# Designing a minibinder for a Suppressor of fused-like protein

The target is a Suppressor of fused-like domain-containing protein from the Terrabacteria group.

Target sequence: MTDNKTKGGQDIIRSTPEERGWVIPEQDSEIREAVEAHVERFLGPSSSVWHEIVSDLVHIDVYKFEPTPERPFLTLVTSGMSDLPMTVPEGMEGAARAELLICLPPEWPLGQLGDSTTQGELADFNNYWPIQTLKFLARLPHQNRTWLGWGHSIPLGDSENPIANTDFIGCVIGPAITMPDEFVGLEIGDKVVWFYAIYPVFPEEMQFKIDTPNGGDALFELFEQAGVSELVDVNRKNVCL

Starting binder sequence: MKTLFEVLFRLEQIIEIIEGSDGVSEKLKEEFIDLYTQFQKAMENDDEFDYDKFKDYIDKLMDLSKEIKDEL

This is the structural model for those sequences.
Amino acid sequence: MTDNKTKGGQDIIRSTPEERGWVIPEQDSEIREAVEAHVERFLGPSSSVWHEIVSDLVHIDVYKFEPTPERPFLTLVTSGMSDLPMTVPEGMEGAARAELLICLPPEWPLGQLGDSTTQGELADFNNYWPIQTLKFLARLPHQNRTWLGWGHSIPLGDSENPIANTDFIGCVIGPAITMPDEFVGLEIGDKVVWFYAIYPVFPEEMQFKIDTPNGGDALFELFEQAGVSELVDVNRKNVCL
Amino acid sequence: MKTLFEVLFRLEQIIEIIEGSDGVSEKLKEEFIDLYTQFQKAMENDDEFDYDKFKDYIDKLMDLSKEIKDEL
């Protein structure tokens, strides 16, 4: 067995044996196959995939689904986040497995098949940040021994340093309202994988969510009234101004 | 480049360069990956992260990134 070597992002980075004890490759394969089949059933075949290069806990892929007449926008969905259960509070084991998605306007510059962070449109963070957001958030609960669920808030910047060229400063985890109800929960034996959408938010929306009792419910009610969904619009109305 | 989030993107770009290039010396590749791994571990074990706390790691990694690009 060689510990230090191969192509594909694992050449010299490796975890200690104790840290690697959290990886369960064969069981991960069953869940990953079920997730990918579930997503394909609702969204059709993916057109491309972005692989995470360095990983010792989970391997996160981001799959792209092209616009269709029913969904005239891009959809990006993670796979691999649910291969390992998140660290949930006692009694919340049913919330332990999730995948994330985000939708983008059909003209979002994602480049050509095979492009990466060093080639073409994706070498520009103004274009890449949605893919990075998915990868970062999918890895976060495993890396930090916590969990992500509906209504959780994740700051990624601030008013002086927003995300890329947007005015967004973070994300709230919420419902995939463009998807049918049958999509949002995948049962695999005694496990459930939940599919959540990422909602990039403005500073005032994040503050409102934090300051308001039941702020997640309150914010998503405002989003509903304003027609805000998981389809990213960097110029959308700030619902808290 | 003022957020950890954007820094991680820039470091991912260098990792791709290292993975795809024969022109960068193995010593420099190993030095970058070693420091990158230390940085990842520091972030993983610290709930009080901010950019300034990790500035020393980031500065060193950006210096190595420049050296890597110069070899290409």

All structures and binding effects described here are computational predictions, with no experimental measurements behind them.

## Round 1

The binder mutations T3H, E12Y, E16S and E44D together are predicted to weaken binding greatly. In the starting design, E12 on the binder's first helix forms a salt bridge with target K135 and a hydrogen bond with target Y128. Binder E16, a turn away, hydrogen-bonds to the target loop S116–T118. Tyrosine lacks glutamate's charge and serine its reach, which may explain the loss, but the mutant cannot be placed reliably on the target. The starting sequence remains the working design.

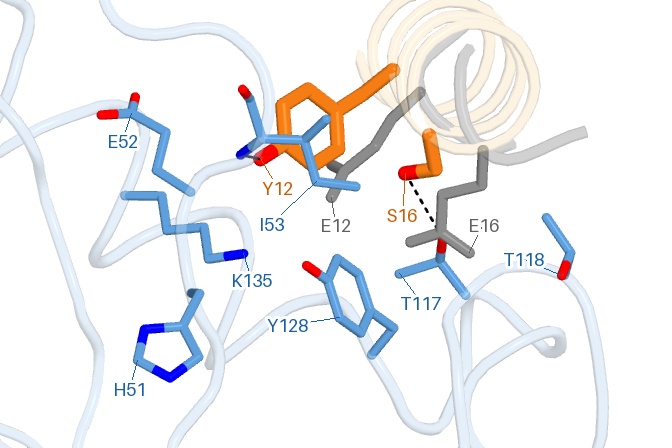
E16S and E12Y near target T117, T118, Y128 and K135, with old side chains gray, new ones orange and target residues blue. Here and below, any dashes link polar atoms that lie close in one sampled model; some don't hold up in repeat predictions, and the text doesn't count them.

## Round 2

Combining K2M, Q13D, D46N and F49D is expected to reduce affinity sharply. Of these binder residues, only Q13 in helix 1 starts out well engaged, hydrogen-bonding to the backbone of target T117 and A123. Aspartate is shorter and cannot donate such bonds. With no dependable model of the mutant complex, however, the cause stays open. The set is dropped.

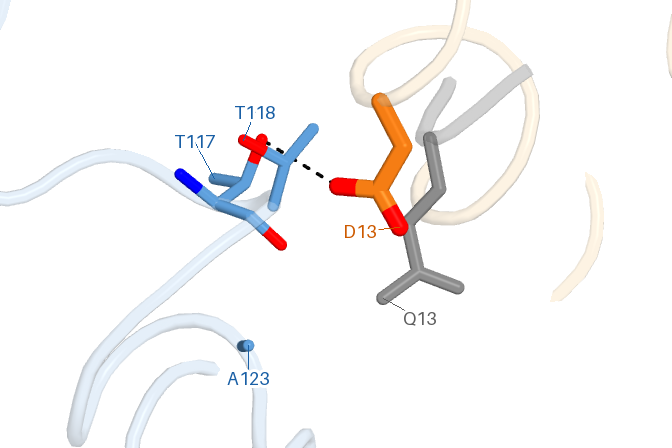
Q13D beside target T117, T118 and A123.

## Round 3

K2V, F9N, E30D and I33Q are expected to hurt badly, and none is kept. Binder F9 projects from helix 1 into a patch formed by target T117, A123, F125 and Y128, while the other positions make little or no contact. A small, polar asparagine probably cannot cover this partly aromatic surface, although the mutant's binding mode is unresolved.

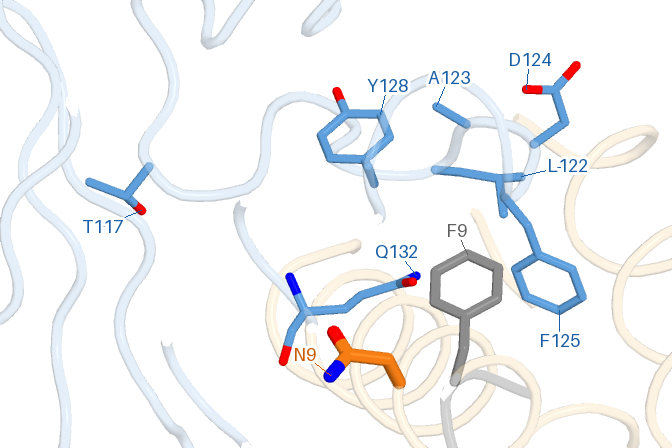
F9N among target T117, A123, F125 and Y128.

## Round 4

E6V alone is predicted to weaken binding severely. Binder E6 lies against target F125, and with valine no convincing complex emerges. That contact hardly explains so large an effect. One possibility is that β-branched valine, a poor helix former, unsettles the start of helix 1. E6 stays.

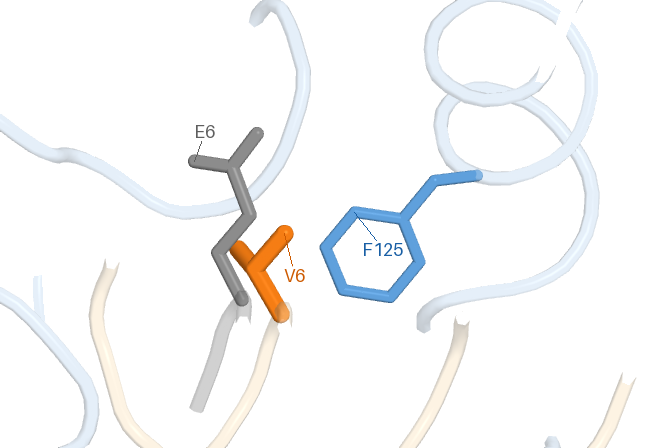
E6V next to target F125.

## Round 5

F5L is expected to enhance affinity greatly. In helix 1, binder F5 rests against target F125, Q132, T133, F136 and L156. Leucine keeps most of this packing but gives up L156 and a backbone hydrogen bond to Q132. The binder shifts, bringing its F9 against target Q132, while its E12 and E16 lose some hydrogen bonding.

The contacts alone do not explain the gain. Perhaps the smaller, still hydrophobic leucine lets the helix seat more comfortably. F5L enters the working design.

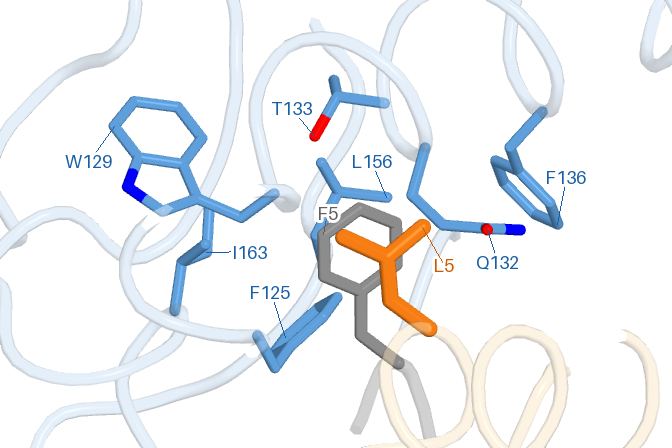
F5L against target F125, Q132, T133, F136 and L156.

## Round 6

M43N is expected to hurt. Binder M43, late in helix 2, only grazes target N144, whereas asparagine settles against target Q143. The binder moves, gaining contacts through its L5 and Q40 but separating its F49 from target F136. The cause is unclear, though asparagine's low helix propensity may contribute. Methionine is retained.

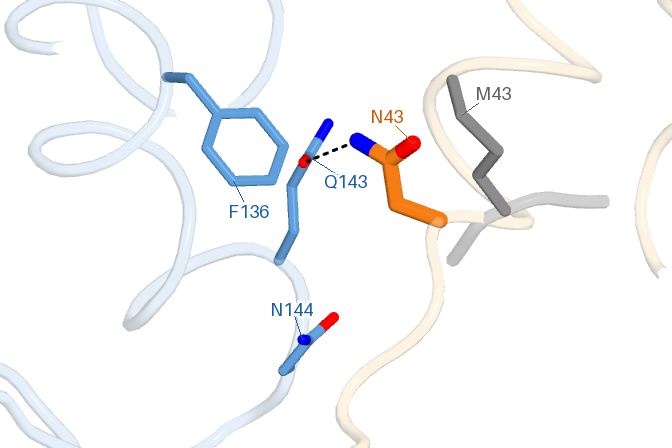
M43N near target F136, Q143 and N144.

## Round 7

With Y36D, M43Y and D47Y, predicted affinity is essentially unchanged. Binder loop residue 47 trades contact with target K5 for packing and a backbone hydrogen bond at target N144. In helix 2, D36 loses the tyrosine's contact with target W22, and Y43 merely brushes target Q143. Gains and losses may cancel as the binder repositions, and the mutations are not adopted.

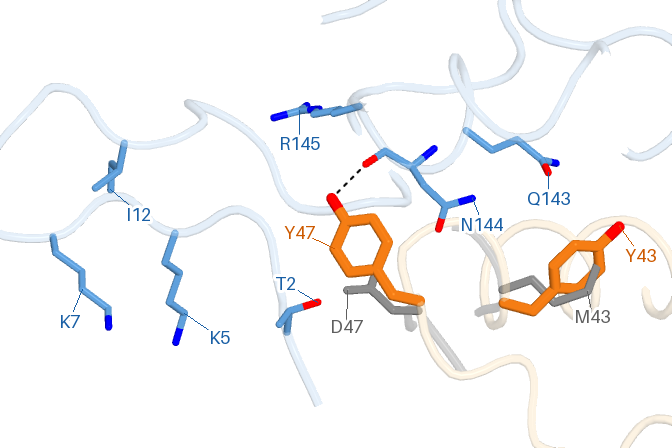
D47Y and M43Y with target K5, Q143 and N144.

## Round 8

G20E, E44R, D47N and F49N are predicted to strengthen binding. Binder E44, at the end of helix 2, sits near the similarly negative target D56. Arginine turns that repulsion into a salt bridge and also leans on target L57. Binder position 20 stays clear of the target, while the new loop asparagines loosen contacts with target K5, F136 and L140, and the binder shifts.

The charge reversal is a plausible source of the gain, but it is not tested alone. All four mutations join the working design.

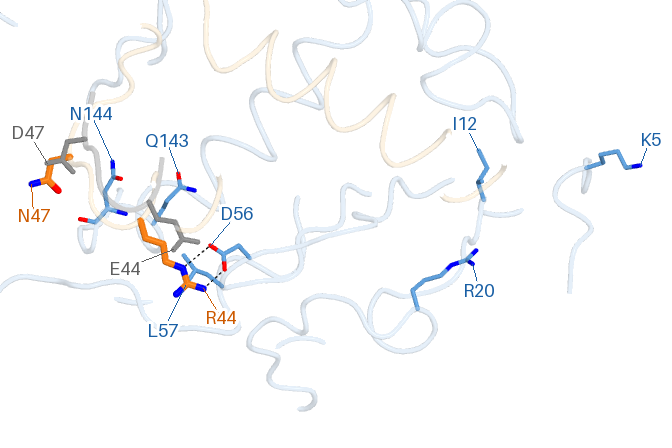
E44R and D47N with target K5, D56, L57 and N144.

## Round 9

The set L5F, I15Y, M43N and D46L is expected to reduce affinity substantially and is discarded. Binder F5 regains target L156 and the backbone hydrogen bond to target Q132, but binder F9 loses its hold on Q132. Binder Y15 touches target I53 and V54, as isoleucine does. Rounds 5 and 6 make both L5F and M43N suspects, and restoring contacts evidently need not improve the fit.

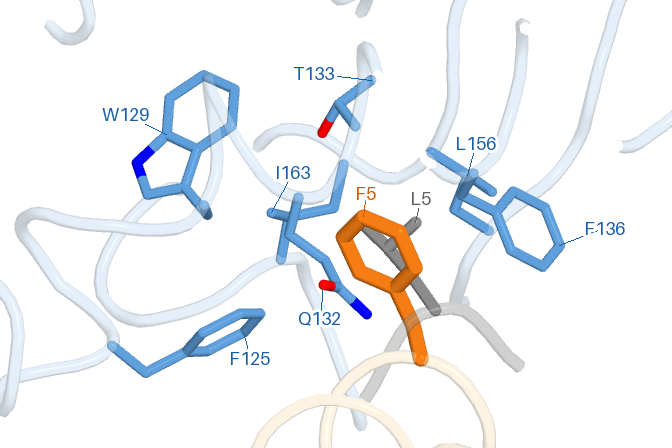
L5F against target F125, Q132, F136 and L156.

## Round 10

K2M, E19D, I33L and K41E leave predicted binding about the same. Binder E19, late in helix 1, forms a salt bridge with target R20 and contacts target W22 and I53. The shorter aspartate loses nearly all of this, and binder residue 33 also leaves W22. These interactions appear dispensable here. The working design is unchanged.

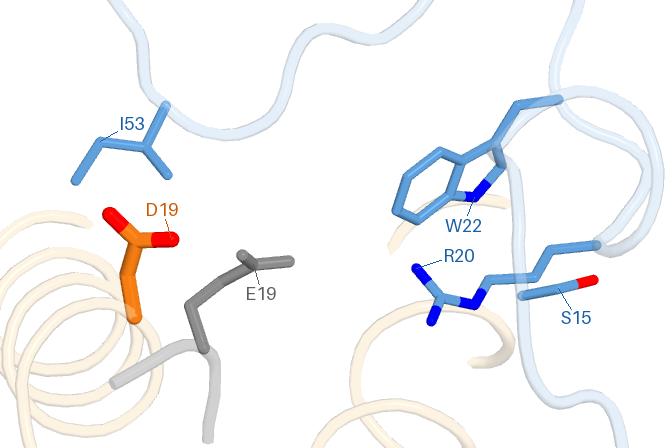
E19D near target R20, W22 and I53.

## Round 11

On its own, E19H is expected neither to help nor to hurt. Histidine keeps contact with target I53 but loses target W22 and the salt bridge to R20. New hydrogen bonds from binder R10 and E12, to the target's A123 backbone and Q132 respectively, may compensate. The mutation is not taken up in this round.

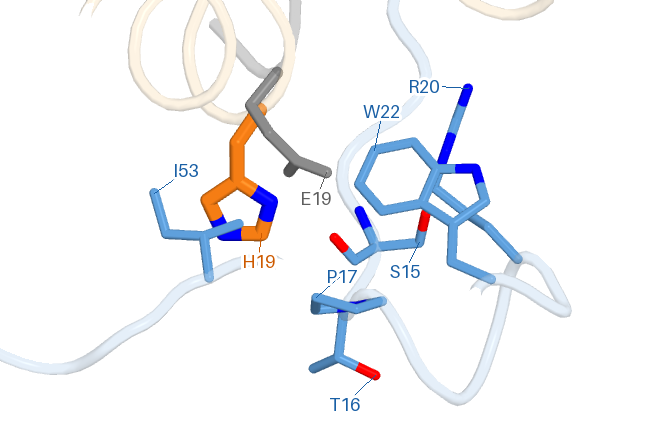
E19H with target P17, R20, W22 and I53.

## Round 12

Together, L11I, E19H and I33V have little effect on predicted affinity. Binder position 11 makes no lasting contact with either side chain, and H19 again rests on target I53. In helix 2, V33 meets target W22 as isoleucine does, suggesting that either branched hydrophobe serves. The working design stands.

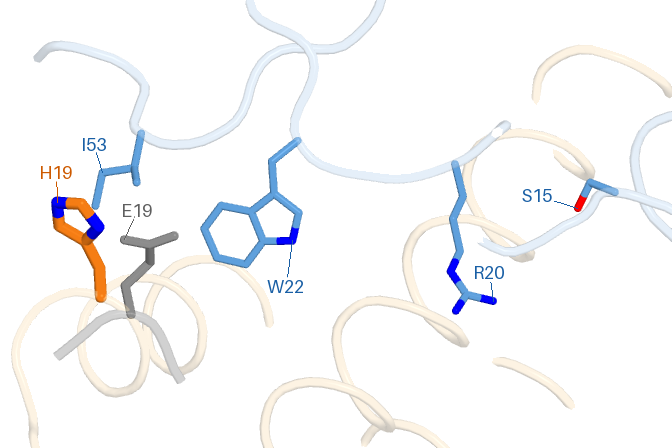
E19H beside target S15, R20, W22 and I53.

## Round 13

E6Y, I18A, Y36V and N49Y are predicted to weaken binding markedly. Binder Y49 gains packing with target F136 and L140 and hydrogen bonds to Q143 and N144, while binder Y6 keeps target F125. However, the smaller A18 and V36 lose light contacts with target W22 and V54, and binder I15 and E19 part from target V54 and I53.

Poorer packing there may outweigh the loop's gains, or replacing E6 may again be costly. The set is rejected.

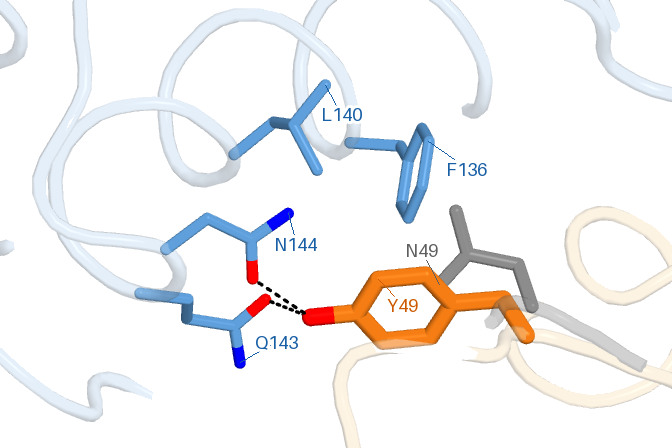
N49Y near target F136, L140, Q143 and N144, with the old binder superimposed on the new pose.

## Round 14

The combination E19H, I33V and T37L is expected to help. In helix 2, binder T37 only skims target V23, but leucine reaches target V54. Binder V33 now contacts V54 as well as W22, binder H19 meets target P17 and I53, and binder E26 gains a salt bridge with target R20.

Comparison with round 12 points to L37 extending the hydrophobic patch, although that variant also carries L11I. All three mutations are carried forward.

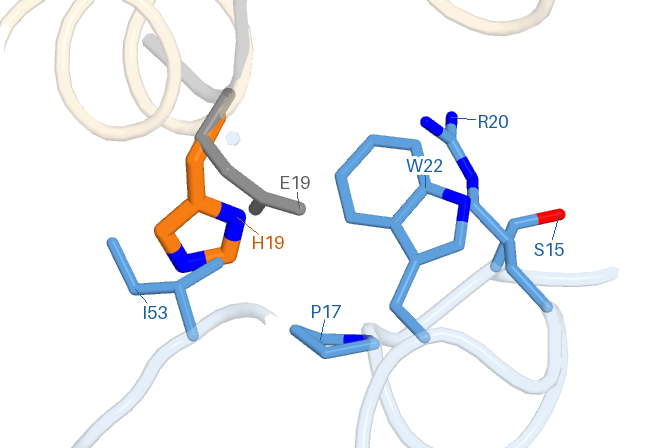
E19H among target P17, R20, W22 and I53.

## Round 15

Introducing E12K, E30M, K41T and R44Y is expected to reduce affinity. Binder K12 replaces the salt bridge to target K135 with a meeting of positive charges, and binder Y44 abandons the salt bridge to target D56. The tyrosine instead lies along target F136, R139, L140 and Q143, and binder M30 reaches target W22. This packing apparently cannot repay the lost charge pairing, and the set is dropped.

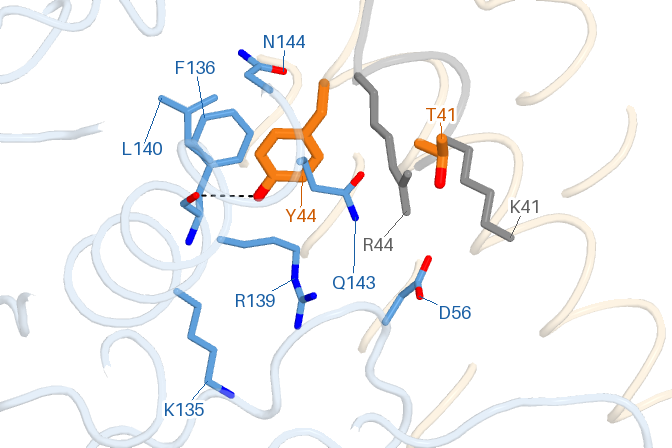
R44Y and K41T near target D56, F136, R139 and Q143, with the old binder overlaid on the new pose.

## Round 16

Q13T is predicted to leave binding much as it is. Threonine loses glutamine's hydrogen bonds to the backbone of target T117 and A123, and binder E16 also loses its bonds to T117. New contacts from binder M43 and N45 to target Q143 may offset this. Losing Q13's bonds is therefore probably not the whole explanation for round 2. Q13 remains.

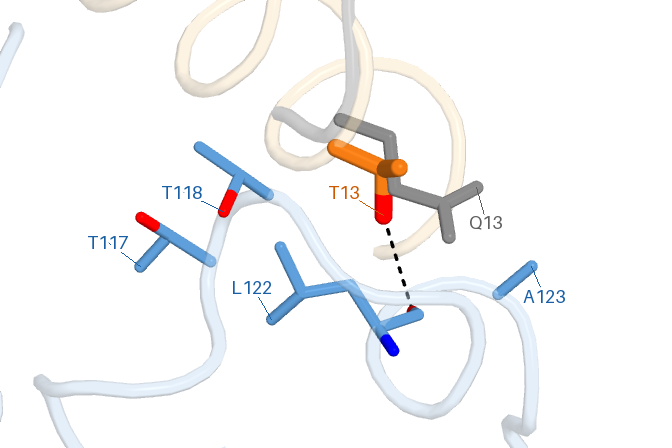
Q13T beside target T117, T118, L122 and A123.

## The final design and what the target favors

The best design is the working design from round 14, which carries F5L, E19H, G20E, I33V, T37L, E44R, D47N and F49N. It is predicted to bind far more strongly than the start, and its interface is modelled with confidence.

Final sequence: MKTLLEVLFRLEQIIEIIHESDGVSEKLKEEFVDLYLQFQKAMRNDNENDYDKFKDYIDKLMDLSKEIKDEL

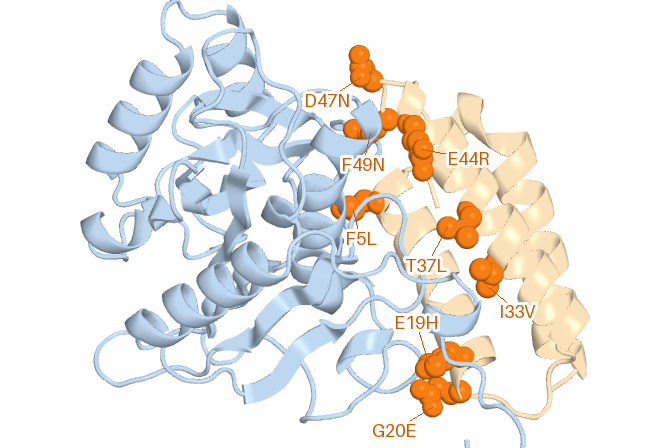
The final complex, with the target pale blue, the binder pale orange and side chains that differ from the start as orange spheres.

The predictions favor a hydrophobic face on helix 1, where binder L5, L8 and F9 together cover target F125, Y128 and F136. Leucine is preferred to phenylalanine at position 5, the only gain traced to a single mutation. Aliphatic side chains at binder positions 15, 18, 33 and 37 appear to suit a second patch, formed by target W22, I53 and V54.

Around these patches, the favored designs pair binder E12 with target K135 and binder R44 with target D56, and keep E16 for hydrogen bonding to target T117. Binder position 13 tolerates threonine, and position 19 histidine or aspartate. The predictions disfavor valine at 6 and asparagine at 43. Less certainly, because the evidence comes from combined mutations, they also argue against small polar residues at 9 or 16 and against breaking the salt bridges at 12 and 44.